Design review of a minibinder against a hydrogenase maturation protease

The target is a hydrogenase maturation protease from the Terrabacteria group, possibly a single domain of it.

Target sequence: MKGAEERGQAGEQHEVAAPPLPRTLIAGVGYRNLRDLSAGNAVVDALLELAWPPGVEVEDLSYGPMDAIFRLREASFERLFVVGAVARPGRFPGEVYRRRWRYEPEPPEVVQGRVAEAVTGVISLDNLLVICAHFEALPPEVVVIEIEPEDDGWGEGFSPRVERAVERIAARFIAECGVRSAE

Starting binder sequence: MINFDDYDAVEKLLEELAEKFRDDPPVSNFFYKMLMHFRRARKSNDEEKIEIIVEFLELLLPVIQ

Predicted complex (target, then binder):
């Protein structure tokens, strides 16, 4: 294909085409033994079966907040997606809510409570994000993707609505960040 | 009280916390992981990590006693 020297003028613009995707982490958070509450883990598990372009990583961050802090501070991600099942008032099971997450600093005693919950080795999506933000570990863009759970009993498997939500979210990540079909 | 600028004392405290909670494996394991991070940060002279671990511990101590 002809380069910038061929047109010299306008060709420079086409040569600098669309910028590459921001350096991105797609993270899942959840509770693997609690059915619909494992939805974030399931999204990540499905995505880990795929090859991603350079600059896109997929990881289960359910392993604890201090390890997550160090992981995120050592990386230079520009964008973090966090996917998990989260029950919120007024939502219907299987509903998916996507929003830009913004840190609102909390009083020290509230942060202390969130840290204490994390010590149990089981941490909510909200606690993970607040703790990581408090320690200045989050990238400039953080997007949460919340799935309203229906069934949270012990065991494997998802309610049909949550299963469909997991599939749709995974498909959206593939389309938005994903593997190029053209070689 | 503990001097958080005394890193040998911090390591000893983390060892004691892991042992104190030996009957609660998730909690005990959390303190062992914190100790391992702290030792590695000391070995590599990573002052930023040390400060983060110390702040995390300072936030946690009042609410786990």
């Amino acid at each position: 294909m002809k380069g910038a020297e061929e047109r010299g003028q306008a060709g420079e613009q086409h040569e600098v085409a669309a910028p590459p995707l921001p350096r991105t982490l797609i993270a899942g958070v959840g509770y693997r033994n609690l059915r619909d509450l494992s939805a974030g883990n399931a999204v990540v598990d499905a995505l880990l079966e795929l090859a991603w372009p350079p600059g896109v990583e997929v990881e289960d961050l359910s392993y604890g907040p201090m390890d997550a802090i160090f992981r995120l501070r050592e990386a230079s991600f520009e964008r973090l997606f966090v996917v998990g099942a989260v029950a919120r008032p007024g939502r219907f099971p299987g509903e998916v809510y996507r929003r830009r997450w913004r840190y609102e600093p909390e009083p020290p005693e509230v942060v202390q409570g969130r840290v204490a919950e994390a010590v149990t080795g089981v941490i909510s999506l909200d606690n993970l994000l607040v703790i990581c933000a408090h320690f200045e570990a989050l990238p400039p863009e953080v997007v949460v993707i919340e799935i309203e759970p229906e069934d949270d009993g012990w065991g494997e498997g998802f309610s049909p609505r949550v299963e469909r939500a997991v599939e749709r979210i995974a498909a959206r990540f593939i389309a938005e960040c994903g593997v190029r079909s053209a070689e | 009280m503990i001097n958080f600028d005394d890193y040998d004392a911090v390591e000893k405290l983390l060892e004691e916390l892991a042992e104190k909670f030996r009957d609660d494996p998730p909690v005990s394991n959390f303190f062992y992981k914190m100790l391992m991070h702290f030792r590695r940060a000391r070995k590599s002279n990573d002052e930023e990590k040390i400060e983060i671990i110390v702040e995390f511990l300072e936030l946690l101590l009042p609410v786990i006693q």

All structures and binding effects described here are model predictions, and none is an experimental finding.

The first candidate is Phe56Tyr, in the binder's third helix, where the phenylalanine rests against target Pro65, Met66, Ile69, Val115 and Phe135. Following this mutation, predicted binding is about unchanged. Tyrosine keeps all but the Pro65 contact, suggesting that this hydrophobic patch tolerates a hydroxyl on the ring. The parent sequence stays.

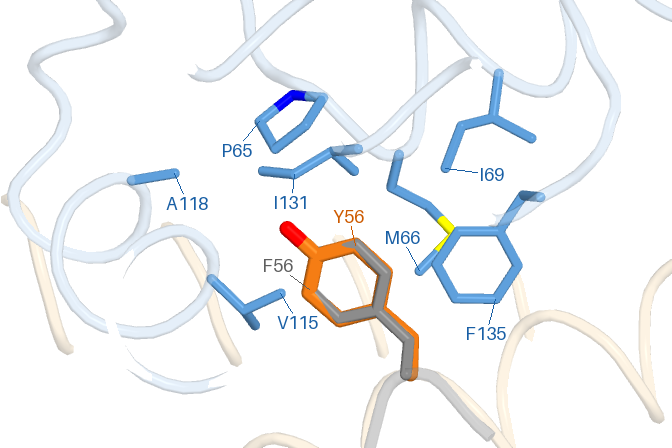
Phe56Tyr beside target Pro65, Met66, Ile69, Val115 and Phe135, with the old side chain gray, the new one orange and target residues blue. Only one of the repeated predictions is pictured each time, with dashes for its possible hydrogen bonds; only those that persist from model to model count as bonds in the text.

Next come Lys33His and Lys49Arg. Binder Lys33, in the second helix, forms a salt bridge with target Asp67 and a hydrogen bond to the Tyr63 backbone, while binder Lys49, in the third, touches target Phe70 and pairs with Glu74. This variant is predicted to bind better and becomes the parent sequence. The histidine packs against and hydrogen-bonds to Asp67, and the arginine retains the lysine's partners. Either could supply the gain, which comes despite binder Asp46 now lying near the like-charged Glu74.

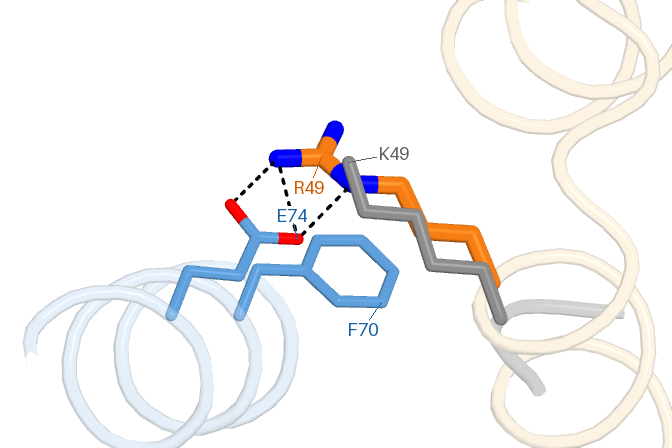
Lys49Arg with target Phe70 and Glu74.

Arg49Phe and Glu55Met replace that arginine and a glutamate that hydrogen-bonds to target His134 and touches Phe135. Owing to the pair, the modelled complex weakens sharply, and neither is kept. The new side chains still pack against the target, but the Glu74 salt bridge and His134 hydrogen bond are gone, and either loss may be responsible.

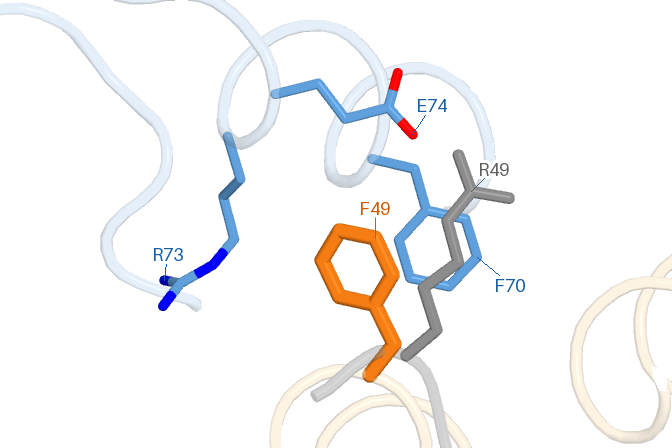
Arg49Phe with target Phe70, Arg73 and Glu74.

Phe56Met and Leu59Asn alter the ring in the hydrophobic patch and a leucine that meets target Gln112 and Phe135. Following these mutations, predicted binding is severely impaired, so both are dropped. Methionine misses target Ile69 and Val115, and asparagine loses Phe135. Reduced nonpolar coverage is the likely cause.

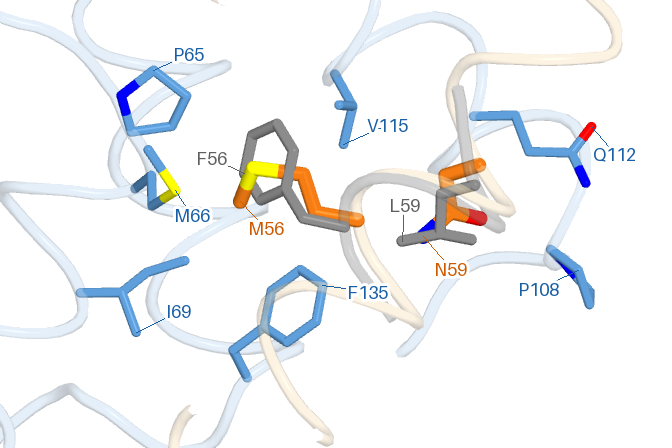
Phe56Met and Leu59Asn with target Pro65, Met66, Ile69, Gln112, Val115 and Phe135.

Ile52Leu and Phe56Leu change the same ring and an isoleucine nestled among target Ile69, Phe70, Arg73 and Phe135. This candidate is predicted to bind far worse and is discarded. The model cannot place it reliably, so no contacts explain the result, although hydrophobicity alone appears insufficient here.

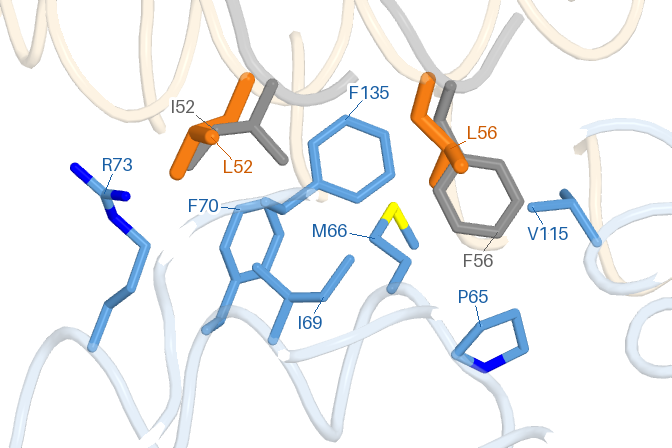
Ile52Leu and Phe56Leu with target Met66, Ile69, Phe70, Arg73, Val115 and Phe135.

Ile53Tyr and Leu59Trp put large rings where the binder touches target Phe70 and the Gln112–Phe135 surface, respectively. With these mutations, the computed complex weakens greatly, and the parent sequence stands. Its binding geometry is too uncertain to interpret, leaving crowding as only a guess.

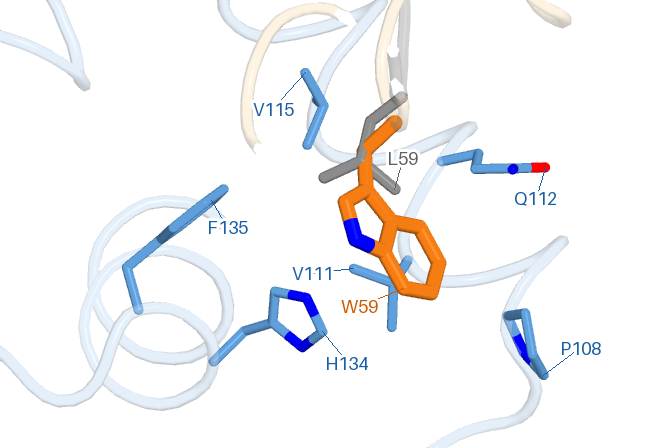
Leu59Trp with target Val111, Gln112, Val115, His134 and Phe135.

Leu60Phe enlarges a side chain lying on target Val115, Ala116 and Val119. Following the mutation, predicted binding is impaired, and leucine is retained. The ring has the same partners and nearby binder residues even gain contacts, so these do not explain the decline. A rigid ring may simply fit this helical surface less well.

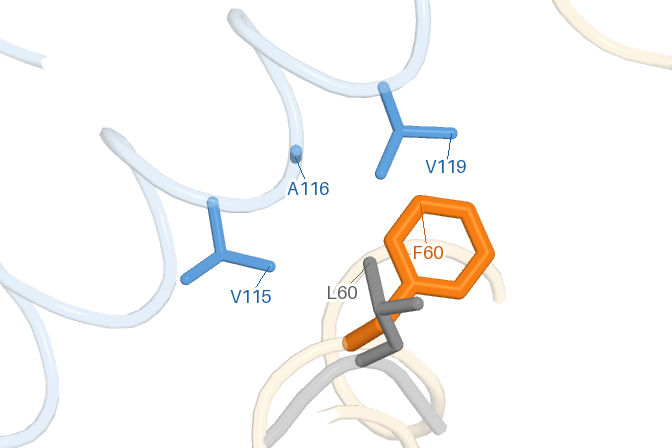
Leu60Phe with target Val115, Ala116 and Val119.

Val27Ala trims a second-helix residue touching target Val119 and Thr120, while Ile52Met replaces the isoleucine beside target Phe70 and Phe135. The variant is expected to bind worse and is set aside. Binder Ala27 makes a backbone-to-backbone hydrogen bond with Val119 and its neighbours gain packing, but Met52 loses Phe135. That loss may outweigh the gains, though neither mutation is isolated.

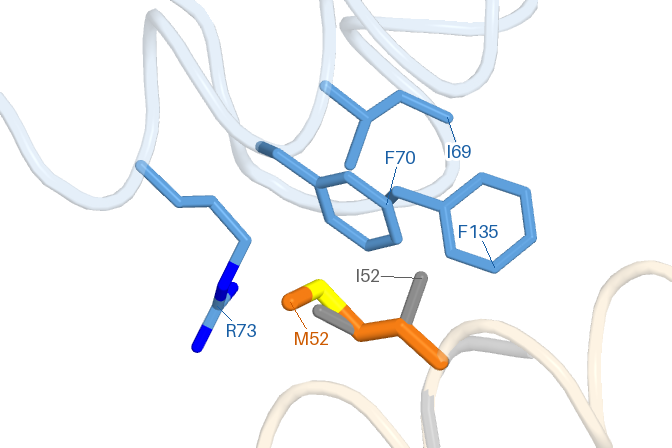
Ile52Met with target Ile69, Phe70, Arg73 and Phe135.

Arg49Met acts alone on the arginine that spans target Phe70 and Glu74. Owing to this mutation, the modelled complex weakens sharply, and arginine stays. Methionine still touches Phe70 but cannot form the salt bridge. Together with the Arg49Phe candidate, this suggests the position needs positive charge.

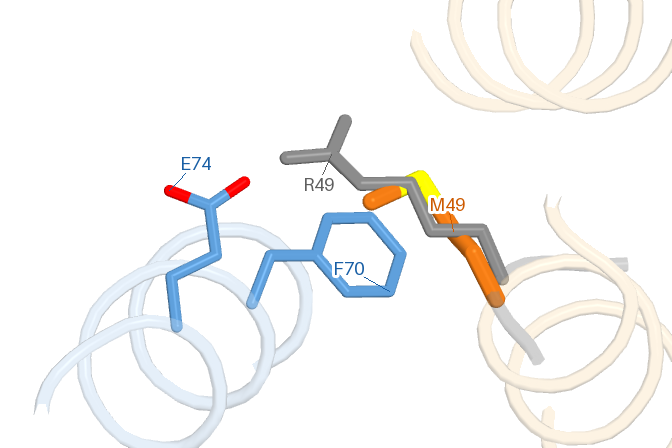
Arg49Met with target Phe70 and Glu74.

His37Leu changes a second-helix histidine that hydrogen-bonds to target Asp67 and contacts Met66 and Phe70. Following the mutation, predicted binding improves, giving a new parent sequence. Leucine gives up the hydrogen bond but keeps the packing, and binder Phe30 now reaches target Pro65 and Met66. A nonpolar side chain probably suits these oily neighbours better, especially with binder His33 available to satisfy Asp67.

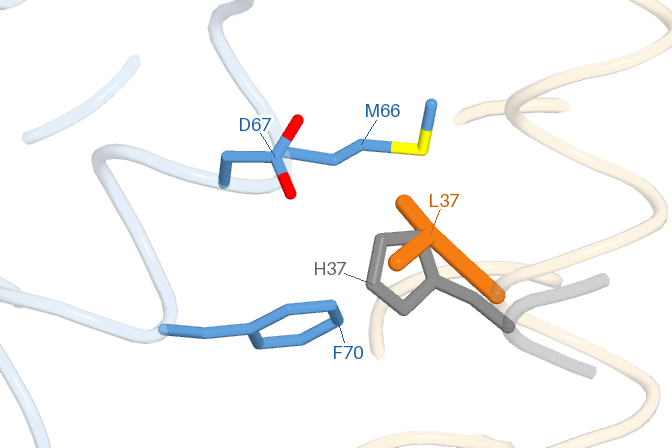
His37Leu with target Met66, Asp67 and Phe70.

Val27Ala is now paired with Val63Arg. The first valine touches target Val119, and the second, near the binder's C-terminus, touches target Gln112 and Ala116. This variant is predicted to bind better, and both mutations carry forward. Ala27 again bonds to Val119 through the backbone, and binder Pro26 meets target Thr120. Arg63 preserves the valine's packing and adds a hydrogen bond to the target Glu109 backbone. Closer approach at one site and longer reach at the other could each contribute.

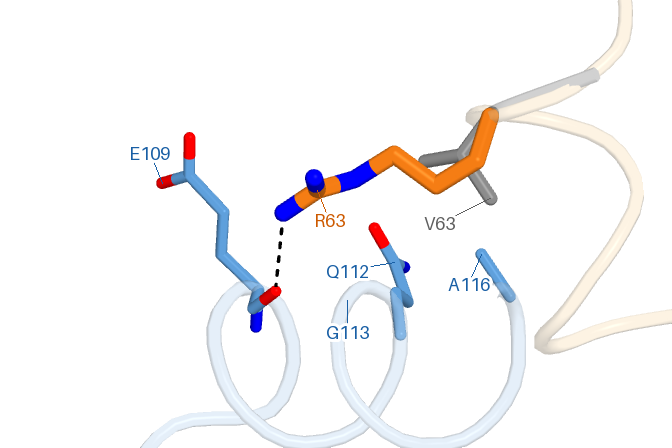
Val63Arg with target Glu109, Gln112, Gly113 and Ala116.

Glu55Arg and Phe56Tyr reverse the charge that faces target His134 and add a hydroxyl to the ring in the hydrophobic patch. With this pair, the computed complex holds about as before, and neither is adopted. Arginine loses the His134 hydrogen bond but still touches Phe135, while tyrosine keeps the ring's contacts. That hydrogen bond therefore seems dispensable.

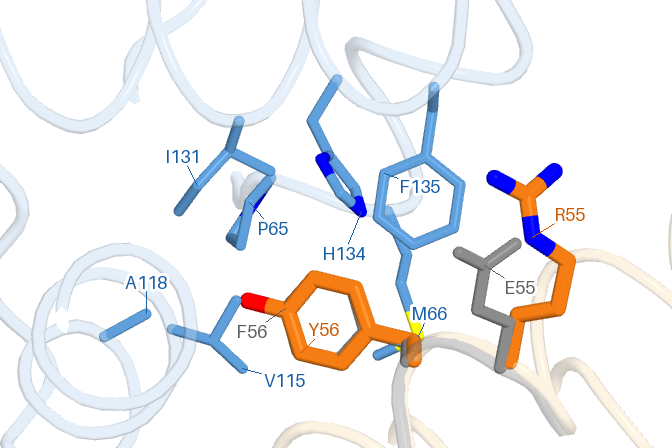
Glu55Arg and Phe56Tyr with target Pro65, Met66, Val115, His134 and Phe135.

Arg49Met is applied to the updated parent sequence, whose arginine still meets target Phe70 and Glu74. Following the mutation, predicted binding is impaired, though less severely than before, and it is rejected. Binder Asp46 no longer sits near Glu74, but any relief from repulsion apparently fails to repay the lost salt bridge.

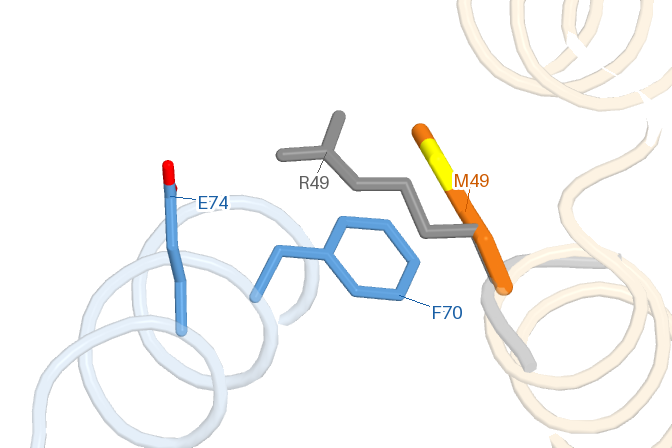
Arg49Met with target Phe70 and Glu74.

Phe56Tyr is tested alone on this parent sequence, where the ring still lies between target Met66 and Phe135. The variant is expected to bind about the same, so phenylalanine stays. Tyrosine reproduces every contact, consistent with the shared aromatic ring doing the work.

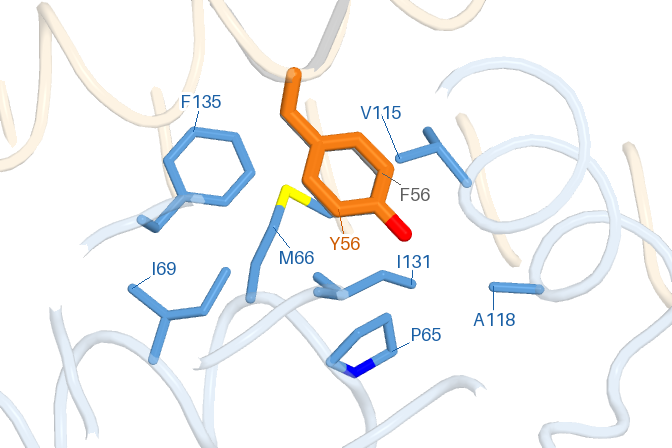
Phe56Tyr with target Pro65, Met66, Ile69, Val115 and Phe135.

Glu48Ala and Phe56Tyr combine that ring substitution with replacement of a third-helix glutamate that forms a salt bridge with target Arg73. With both mutations, modelled binding remains roughly level, and the parent sequence is unchanged. Alanine makes no lasting target contact, while tyrosine adds a hydrogen bond to the target Val115 backbone. The lost and gained interactions may both be minor, or they may cancel.

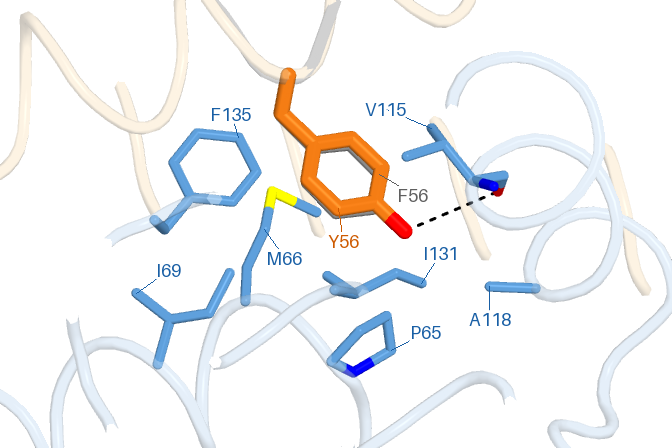
Phe56Tyr with target Pro65, Met66, Ile69, Val115 and Phe135.

Glu48Gly on its own removes the side chain paired with target Arg73. Following this mutation, predicted binding is essentially unchanged, and glutamate is kept. Glycine has no persistent contact with the target, so this salt bridge seems to contribute little, unlike the one to target Glu74.

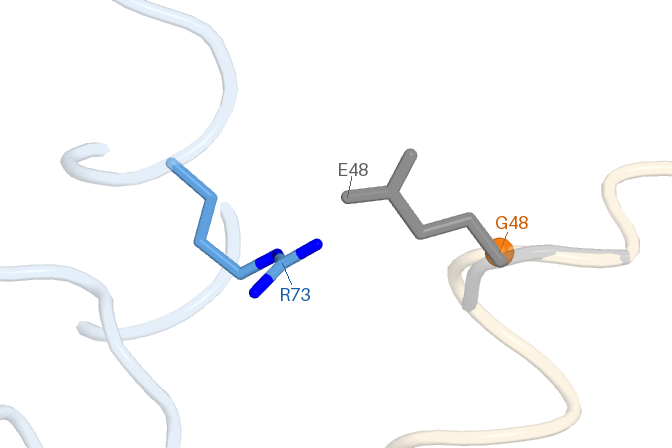
Glu48Gly with target Arg73.

The best design overall carries Val27Ala, Lys33His, His37Leu, Lys49Arg and Val63Arg. It is predicted to bind far better than the starting binder, with a confidently modelled interface.

Final binder sequence: MINFDDYDAVEKLLEELAEKFRDDPPASNFFYHMLMLFRRARKSNDEERIEIIVEFLELLLPRIQ

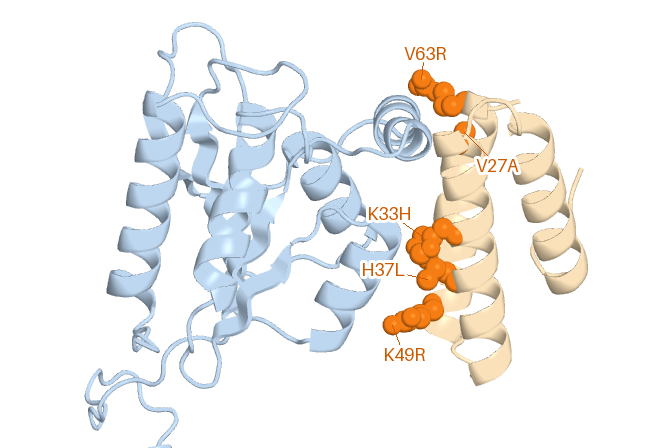
The whole final complex, with the target pale blue, the binder pale orange and side chains that differ from the start as orange spheres.

The predictions favor a closely fitted hydrophobic core over target Met66, Ile69, Phe70, Val115, Val119 and Phe135. On the binder, that means phenylalanine or tyrosine at 56, leucine at 37 and 60, and retention of Ile52, Ile53 and Leu59, although the last three are tested only in paired mutations. Binder Phe30 and Met34 add packing but remain untested.

Around that core, the predictions favor a positive side chain at binder position 49 facing target Glu74. Histidine at 33 beside target Asp67, alanine at 27 against target Val119 and arginine at 63 reaching the target Glu109 backbone are also favored, each as part of a pair. Binder positions 48 and 55 appear more forgiving. The changes to avoid are a nonpolar residue at 49, a bulky ring at 60 and, more tentatively, loss of the aromatic ring at 56 or reshaping of the side chains at 52, 53 and 59.